# A minibinder for 5,6,7,8-tetrahydromethanopterin hydro-lyase

Target sequence: MTQALQIGESFVGDGVNAAHVNTVFGHREGPAGVAWASALATPSQGHVPFVTVLRPSLPVKPLTLFVTKSAPAGDEHGLLIWGPAQAGIAAGVADALADAVISREQADSHVIIAAVWVNPKADDAEAVFANNRLSVRTALENGALSLPDTDDVIAARNSPANPFFTPQPRSDSPSQTVDSGSSE

Starting binder: SSPSMFYKMFDEDFMKRFQYNQYVLGKYGKNASKEDKDRVAELKLKMLNSDDEEEFKKLWEELEKVVEKIAQ

Folding the sequences together gives this model.
């Protein structure tokens, strides 16, 4: 088993400017590198993965593939995706490196695939930037820590929730307080 | 342990050519043969893992030819 492959996820913010980022992080010679190259080889119209940069001639480390979850829904949506969301991912990966979530050795040997969703109704470029920056940084940390913990998943089995459905709590349910996972 | 050759080769001109390549693949790629798609993926993986500048340049030139074929 390769220990280099980490999978992370994070939601940051609320409303139309919230960020949801999924990450794959692993050694470029392993499964992450294969996925990275394959994703670059199969773009579709309106969905074109590319290498994430902090600015021209400065790709972020590790090499990060920016993948959007949907085609742009018009010019303003596209500007939010390729502008502040992309910039946020670049800055957040750099934050993970600066914070040693990713080691300096891993910066050269590993790759990231960052799957990013931007709400078509998003309307605040600074919020999109800040939320994506924090979201990717958090997703990478969650992956490095193998979060969520299995015990937390088991404890939450009676209280799943999403925007369309939340089941009623049961009297025999465990406490709703989850206080593990802050290990920094 | 050595940095990917991408970092050494990634200047503004290369970035623009690389992005153009991605655009062409997105526009015309669904009509490409499986063989050509597999070759693009193979070349990109070799470029990702190359530690030799001359090898990287040859892989890139070959990739440009395959992408040009896909665009017809």
């Amino acid at each position: 088993m390769t220990q280099a492959l980490q999978i992370g996820e994070s939601f940051v913010g609320d409303g139309v400017n919230a960020a949801h980022v999924n990450t794959v992080f692993g050694h470029r010679e392993g499964p992450a590198g294969v996925a990275w190259a394959s994703a670059l080889a199969t773009p579709s119209q309106g969905h074109v993965p590319f290498v994430t940069v902090l600015r021209p001639s400065l790709p972020v480390k590790p090499l990060t593939l920016f993948v959007t979850k949907s085609a742009p829904a018009g010019d303003e949506h596209g500007l939010l995706i390729w502008g502040p969301a992309q910039a946020g991912i670049a800055a957040g990966v750099a934050d993970a490196l600066a914070d040693a979530v990713i080691s300096r050795e891993q910066a050269d040997s590993h790759v990231i695939i960052a799957a990013v969703w931007v709400n078509p109704k998003a309307d605040d470029a600074e919020a999109v930037f800040a939320n994506n920056r924090l979201s990717v940084r958090t997703a990478l940390e969650n992956g490095a820590l193998s979060l969520p913990d299995t015990d937390d998943v088991i404890a939450a089995r009676n209280s799943p929730a999403n925007p369309f459905f939340t089941p009623q709590p049961r009297s025999d349910s465990p406490s709703q307080t989850v206080d593990s996972g802050s290990s920094e | 342990s050595s940095p990917s050759m991408f970092y050494k080769m990634f200047d503004e001109d290369f970035m623009k050519r690389f992005q153009y390549n991605q655009y062409v693949l997105g526009k015309y790629g669904k009509n490409a043969s499986k063989e050509d798609k597999d070759r693009v993926a193979e070349l990109k993986l070799k470029m990702l893992n190359s530690d030799d500048e001359e090898e990287f340049k040859k892989l890139w030139e070959e990739l440009e030819k395959v992408v040009e074929k896909i665009a017809q």

Every structure here is computed, and each gain, loss or lack of change is an estimate rather than a measurement.

## The N-terminal segment and its neighbours

The first mutant, S4L, is far less likely to bind than the starting design, by the model. Ser4 lies in the binder's opening loop and only grazes target Arg28, Leu63 and Asp108. With leucine there, the binder has no reliable placement on the target. So little contact does not explain so large a loss, though a small polar residue may help shape the turn into helix 1. The starting design remains the template, the best design so far and the one on which the next edits are made.

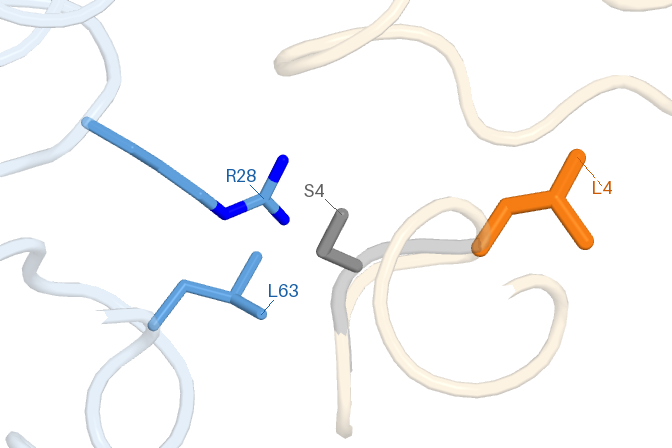
S4L beside target Arg28 and Leu63, with the old side chain in gray, the new one in orange and the target's residues in blue. In every panel, a dashed line is a polar contact in that particular model; the text follows the consensus of the predictions, so the two can differ.

Y7F/Q22R is expected to reduce affinity sharply. Binder Tyr7, in helix 1, rests against target Pro59, Lys61 and Leu63 and hydrogen-bonds to the backbone of Val60 and Leu63. Binder Gln22, in helix 2, bonds to the backbone of target Leu40 and Pro49. Phenylalanine lacks the tyrosine hydroxyl, and arginine is longer than glutamine and charged, so both polar anchors may be disturbed. The mutant yields no dependable complex, and either edit could be responsible.

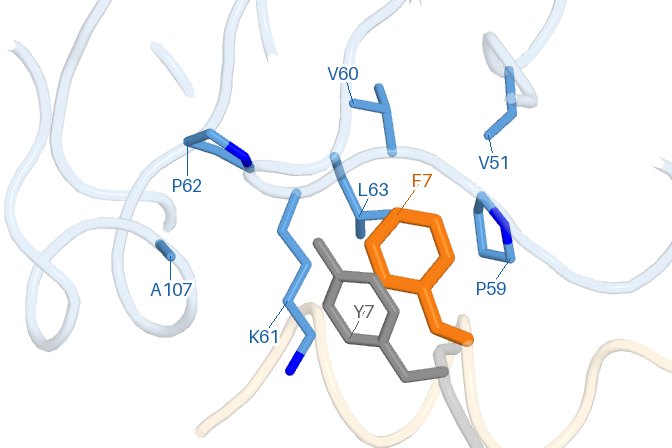
Y7F, overlaid on the template's pose, near target Pro59, Val60, Lys61 and Leu63.

With P3L, predicted affinity is much lower. Binder Pro3 sits against target Asp108 and restricts the backbone of the opening loop. Leucine loosens that restraint and brings a larger greasy group next to an acidic residue, which may be why the model can no longer settle on a pose.

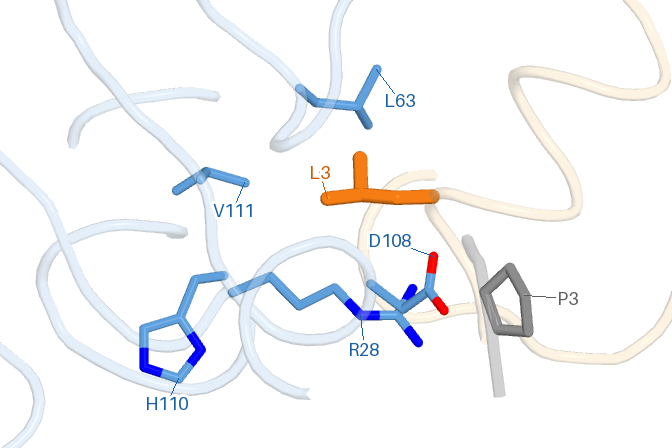
P3L, overlaid on the template's pose, with target Arg28, Leu63 and Asp108.

## The hydrophobic contacts and helix 3

F10M/L48R underperforms heavily in silico. Binder Phe10, in the loop after helix 1, covers target Val51, Val53 and Pro59. Binder Leu48, in helix 3, nestles among target Arg28, Gly33, Trp36 and Val111. Methionine gives up a rigid ring, while arginine brings a positive charge into a largely nonpolar site next to another arginine. Either could account for the lack of a trustworthy pose, and the template is unchanged.

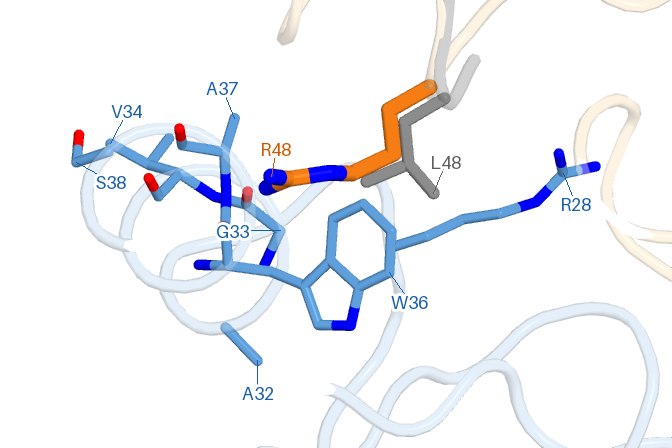
L48R, overlaid on the template's pose, among target Arg28, Gly33, Trp36 and Ala37.

D11S/L45F is expected to enhance affinity. Binder position 11, in a loop, only brushes target Ser57 with either side chain. In helix 3, Leu45 touches target Val34 and Ala37, and Phe45 keeps both while reaching Glu29 and Gly33. A flat ring plausibly suits a helix face where glycine and alanine leave room. Elsewhere, binder Phe6 gains contact with target Trp36, and Leu48 loses its backbone hydrogen bond to target Arg28. The contacts point toward Phe45, but the edits are not tested separately. Both enter the template.

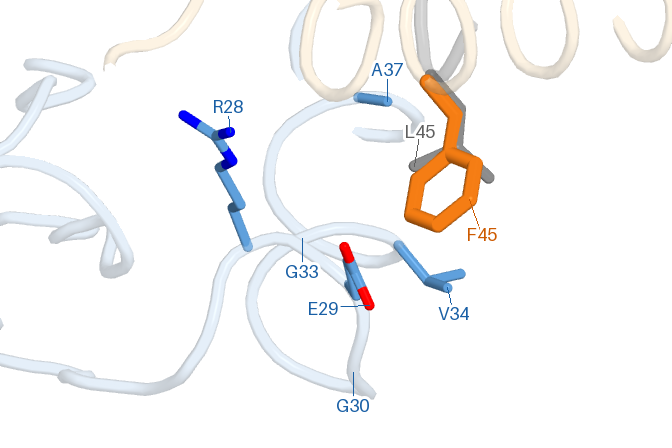
L45F alongside target Glu29, Gly33, Val34 and Ala37.

Next comes K44Y, which is far more likely to bind, by the model. In the template, Lys44 of helix 3 lies against target Ala37 and Leu40 and hydrogen-bonds to the Leu40 backbone. Tyrosine gives up that bond but lies across Ala37, Leu40 and Ala41, and binder Phe18 and Gln22 pick up contact with target Phe50. A broad ring probably covers this nonpolar stretch better than a flexible, charged chain. The gain belongs to this one edit, and Tyr44 is carried forward.

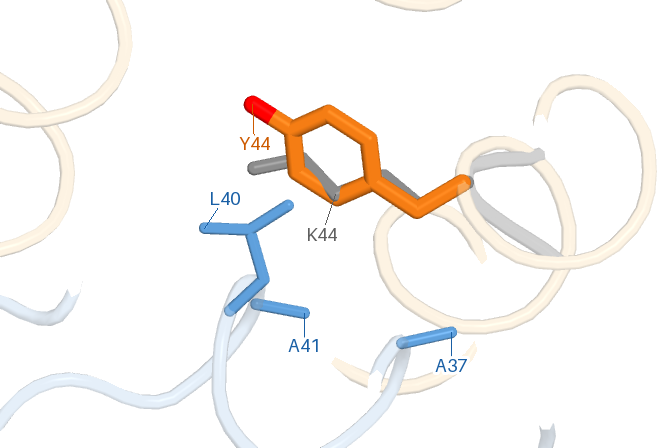
K44Y against target Ala37, Leu40 and Ala41.

## Where helices 2 and 3 meet the target's Leu40 region

Predicted affinity for P3G/Q22M is far lower than for the template. Gly3 keeps only a faint touch on target Arg28 and Asp108. Met22 contacts target Leu40, Pro43, Val48 and Pro49, but its side chain cannot replace glutamine's hydrogen bonds to the target backbone. Binder Phe18 and Gln19 also lose target Phe50. The added nonpolar contact does not rescue the mutant, whose loss could stem from the missing bonds, a floppier opening loop, or both.

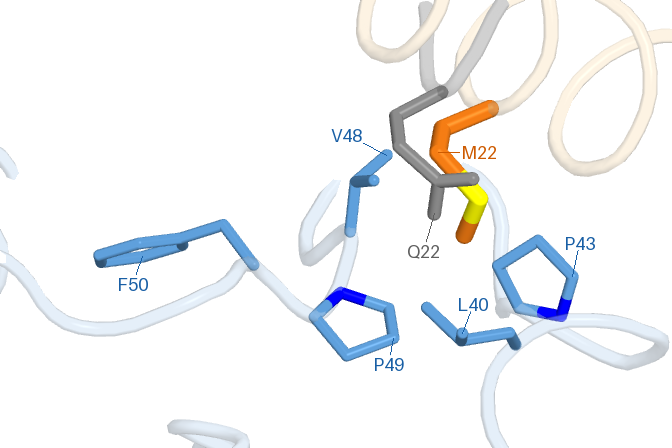
Q22M among target Leu40, Pro43, Val48, Pro49 and Phe50.

K37E leaves predicted affinity about the same. Binder Lys37, in helix 3, hardly reaches target Ala41, while glutamate rests on target Thr42. Tolerance of a charge reversal suggests a peripheral position, and the template keeps its lysine. The backbone bond from binder Leu48 to target Arg28 returns here with no evident benefit.

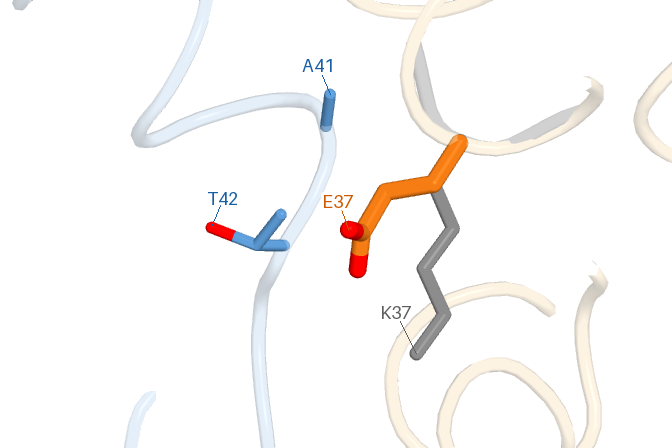
K37E next to target Ala41 and Thr42.

L25M/Y44K falls well short of the template in silico. Position 25, in helix 2, touches target Pro43 as either leucine or methionine. Lys44 regains its bond to the target Leu40 backbone but loses target Ala41, and binder Phe18, Gln19 and Gln22 all lose target Phe50. This largely mirrors K44Y, so removing the ring is the likelier cause, although L25M may contribute.

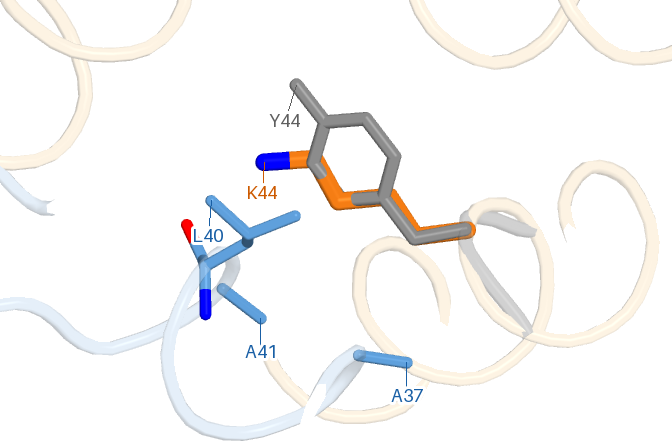
Y44K with target Ala37, Leu40 and Ala41.

By the model, Y44F is about as likely to bind as the template. Phenylalanine covers the same target residues, Ala37, Leu40 and Ala41, which suggests that the ring matters and the hydroxyl is dispensable. Binder Phe18 and Gln19 lose target Phe50, and Gln22 loses its bond to target Pro49, so those contacts do not appear essential. Tyr44 stays in the template.

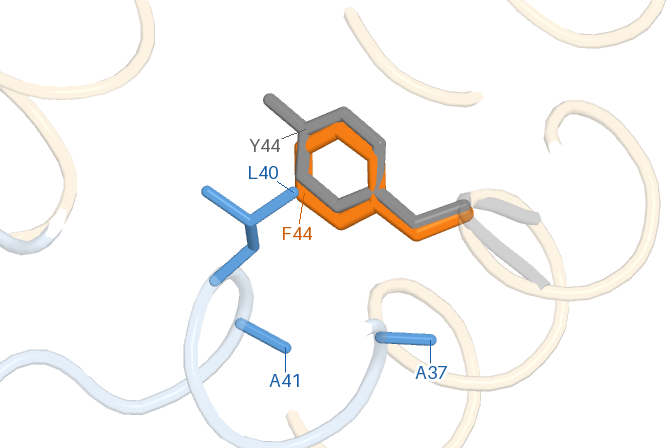
Y44F over target Ala37, Leu40 and Ala41.

## The aromatic positions and the helix 2 face

For F10P/F45L, the model expects a steep reduction in affinity. Binder Phe10 spans target Val51, Val53, Ser57 and Pro59, whereas Pro10 makes no lasting contact with the target and also constrains its loop. Leu45 still touches target Gly33, Val34 and Ala37 but falls short of Glu29. Two rings go at once, so the loss cannot be apportioned, though position 10 gives up much more contact.

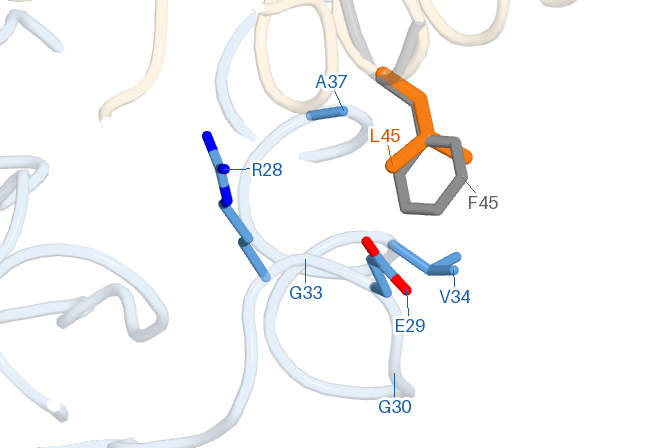
F45L near target Glu29, Gly33, Val34 and Ala37.

Y44E/F45W also has much lower predicted affinity. Glu44 keeps target Ala37 and Leu40 but loses Ala41, and it places a charge on the nonpolar patch where lysine also fares worse than tyrosine. Trp45 touches target Glu29, Val34 and Ala37 but not Gly33, perhaps because the larger ring sits less closely. With position 44 changed too, this mutant cannot show whether tryptophan alone would be tolerated.

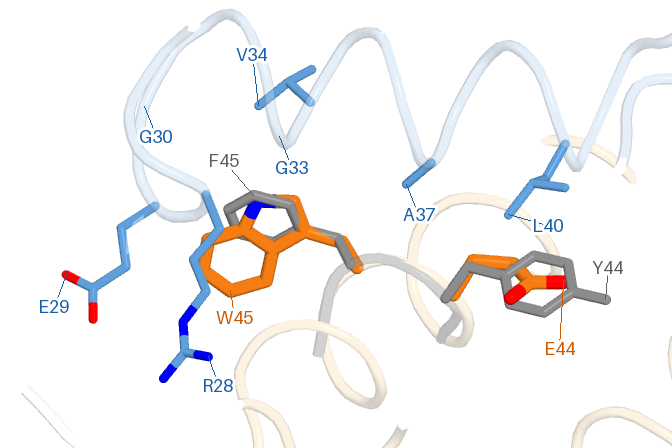
F45W and Y44E along target Glu29, Gly33, Val34, Ala37 and Leu40.

The mutant S2W/F18Y underperforms by a wide margin in silico. Binder position 2 keeps its backbone hydrogen bond to target Arg28, and the bulky tryptophan adds no contact. In helix 2, Phe18 lies against target Leu40, Phe50 and Val51. Tyr18 keeps Leu40 but trades the other two for a hydrogen bond to the Val51 backbone. A hydroxyl may be a poor fit in this nonpolar spot, although the tryptophan could equally be at fault.

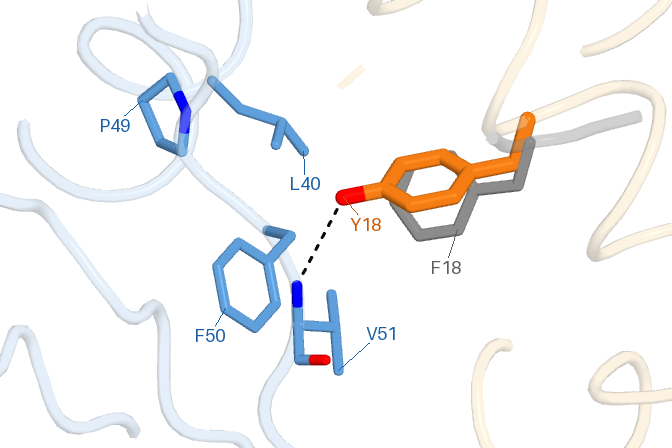
F18Y beside target Leu40, Phe50 and Val51.

Q22M/F45L is expected to reduce affinity greatly. Met22 again exchanges hydrogen bonds to the backbone of target Leu40 and Pro49 for nonpolar contact, and Leu45 again loses target Glu29. Backbone bonds appear from binder Gly26 to target Gln45 and from binder Leu48 to target Arg28, without making up the difference. Every mutant that replaces Gln22 fares much worse, but each carries a second edit, so the case for glutamine is only suggestive.

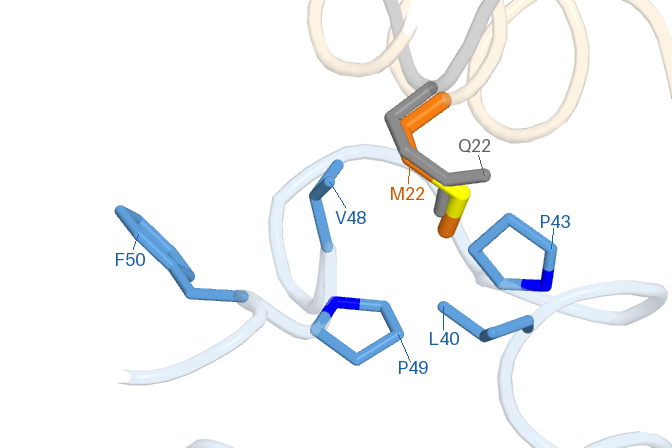
Q22M with target Leu40, Pro43, Val48 and Pro49.

## The binder loop at position 10 and the middle of helix 3

F10W/A41E outperforms the template in silico. Trp10 keeps the contacts with target Val51, Val53, Ser57 and Pro59 and adds a hydrogen bond to the backbone of Pro56. Tryptophan can do both because its large ring carries an NH donor. In helix 3, binder Ala41 only skims the target, whereas Glu41 reaches far enough to rest on target Ala37 and Ser38. Binder Phe18 and Gln22 lose target Phe50, again suggesting that this contact is optional. Either edit may supply the gain, and both join the template.

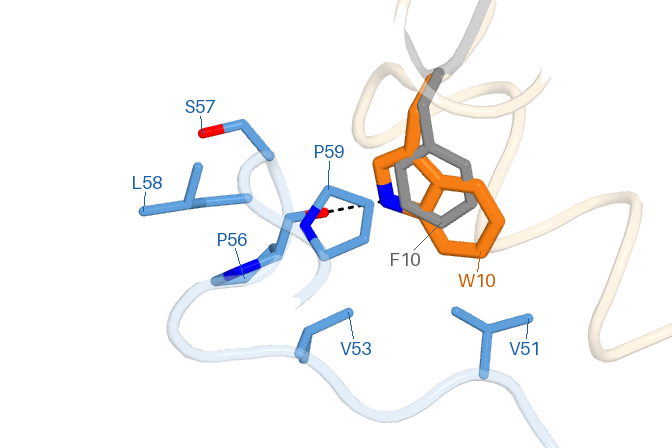
F10W against target Val51, Val53, Pro56, Ser57 and Pro59.

W10I/V40Y is far less likely to bind, by the model. Isoleucine has neither the breadth of Trp10 nor its side-chain donor. Binder Val40, in helix 3, sits against target Ala41, where tyrosine may be too bulky. No reliable pose emerges to distinguish these explanations, and neither edit is kept.

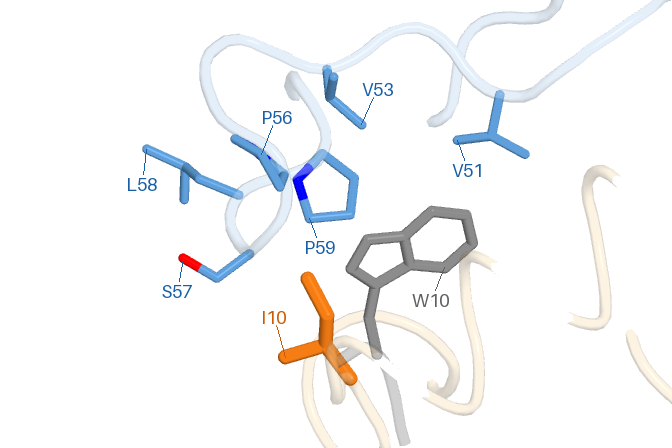
W10I, overlaid on the template's pose, near target Val51, Val53, Pro56 and Pro59.

## The resulting design

The best design overall carries F10W/D11S/A41E/K44Y/L45F. Its predicted affinity is far higher than that of the starting binder, and its interface is modelled with confidence.

Its sequence: SSPSMFYKMWSEDFMKRFQYNQYVLGKYGKNASKEDKDRVEELYFKMLNSDDEEEFKKLWEELEKVVEKIAQ

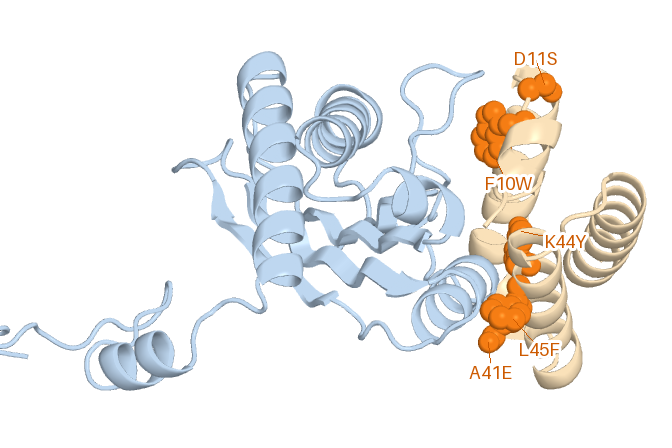
The whole final complex, with the target in pale blue, the binder in pale orange and the side chains that differ from the start as orange spheres.

## What this target wants from a binder

The predictions favor aromatic rings against the target helix that runs from Gly33 to Ala41. The clearest case is binder position 44, where tyrosine and phenylalanine serve about equally and mutants with lysine or glutamate do much worse. Phenylalanine appears to suit position 45, over target Gly33 and Val34. A second patch, formed by target Val51, Val53 and Pro59, seems to want a large ring at binder position 10, with tryptophan also able to bond to the target backbone.

Around these rings, the predictions favor keeping nonpolar Phe18, Val40 and Leu48 on the binder, along with Tyr7 and Gln22, which hydrogen-bond to the target backbone. The evidence for these comes from paired edits and is less certain. Binder position 37 accepts either charge, and Glu41 is compatible with the best design.

The changes to avoid, on these predictions, are leucine in place of binder Pro3 or Ser4, charges on the nonpolar patches, loss of the ring at position 10 or 44, and probably trading Gln22's hydrogen bonds for extra hydrophobic contact.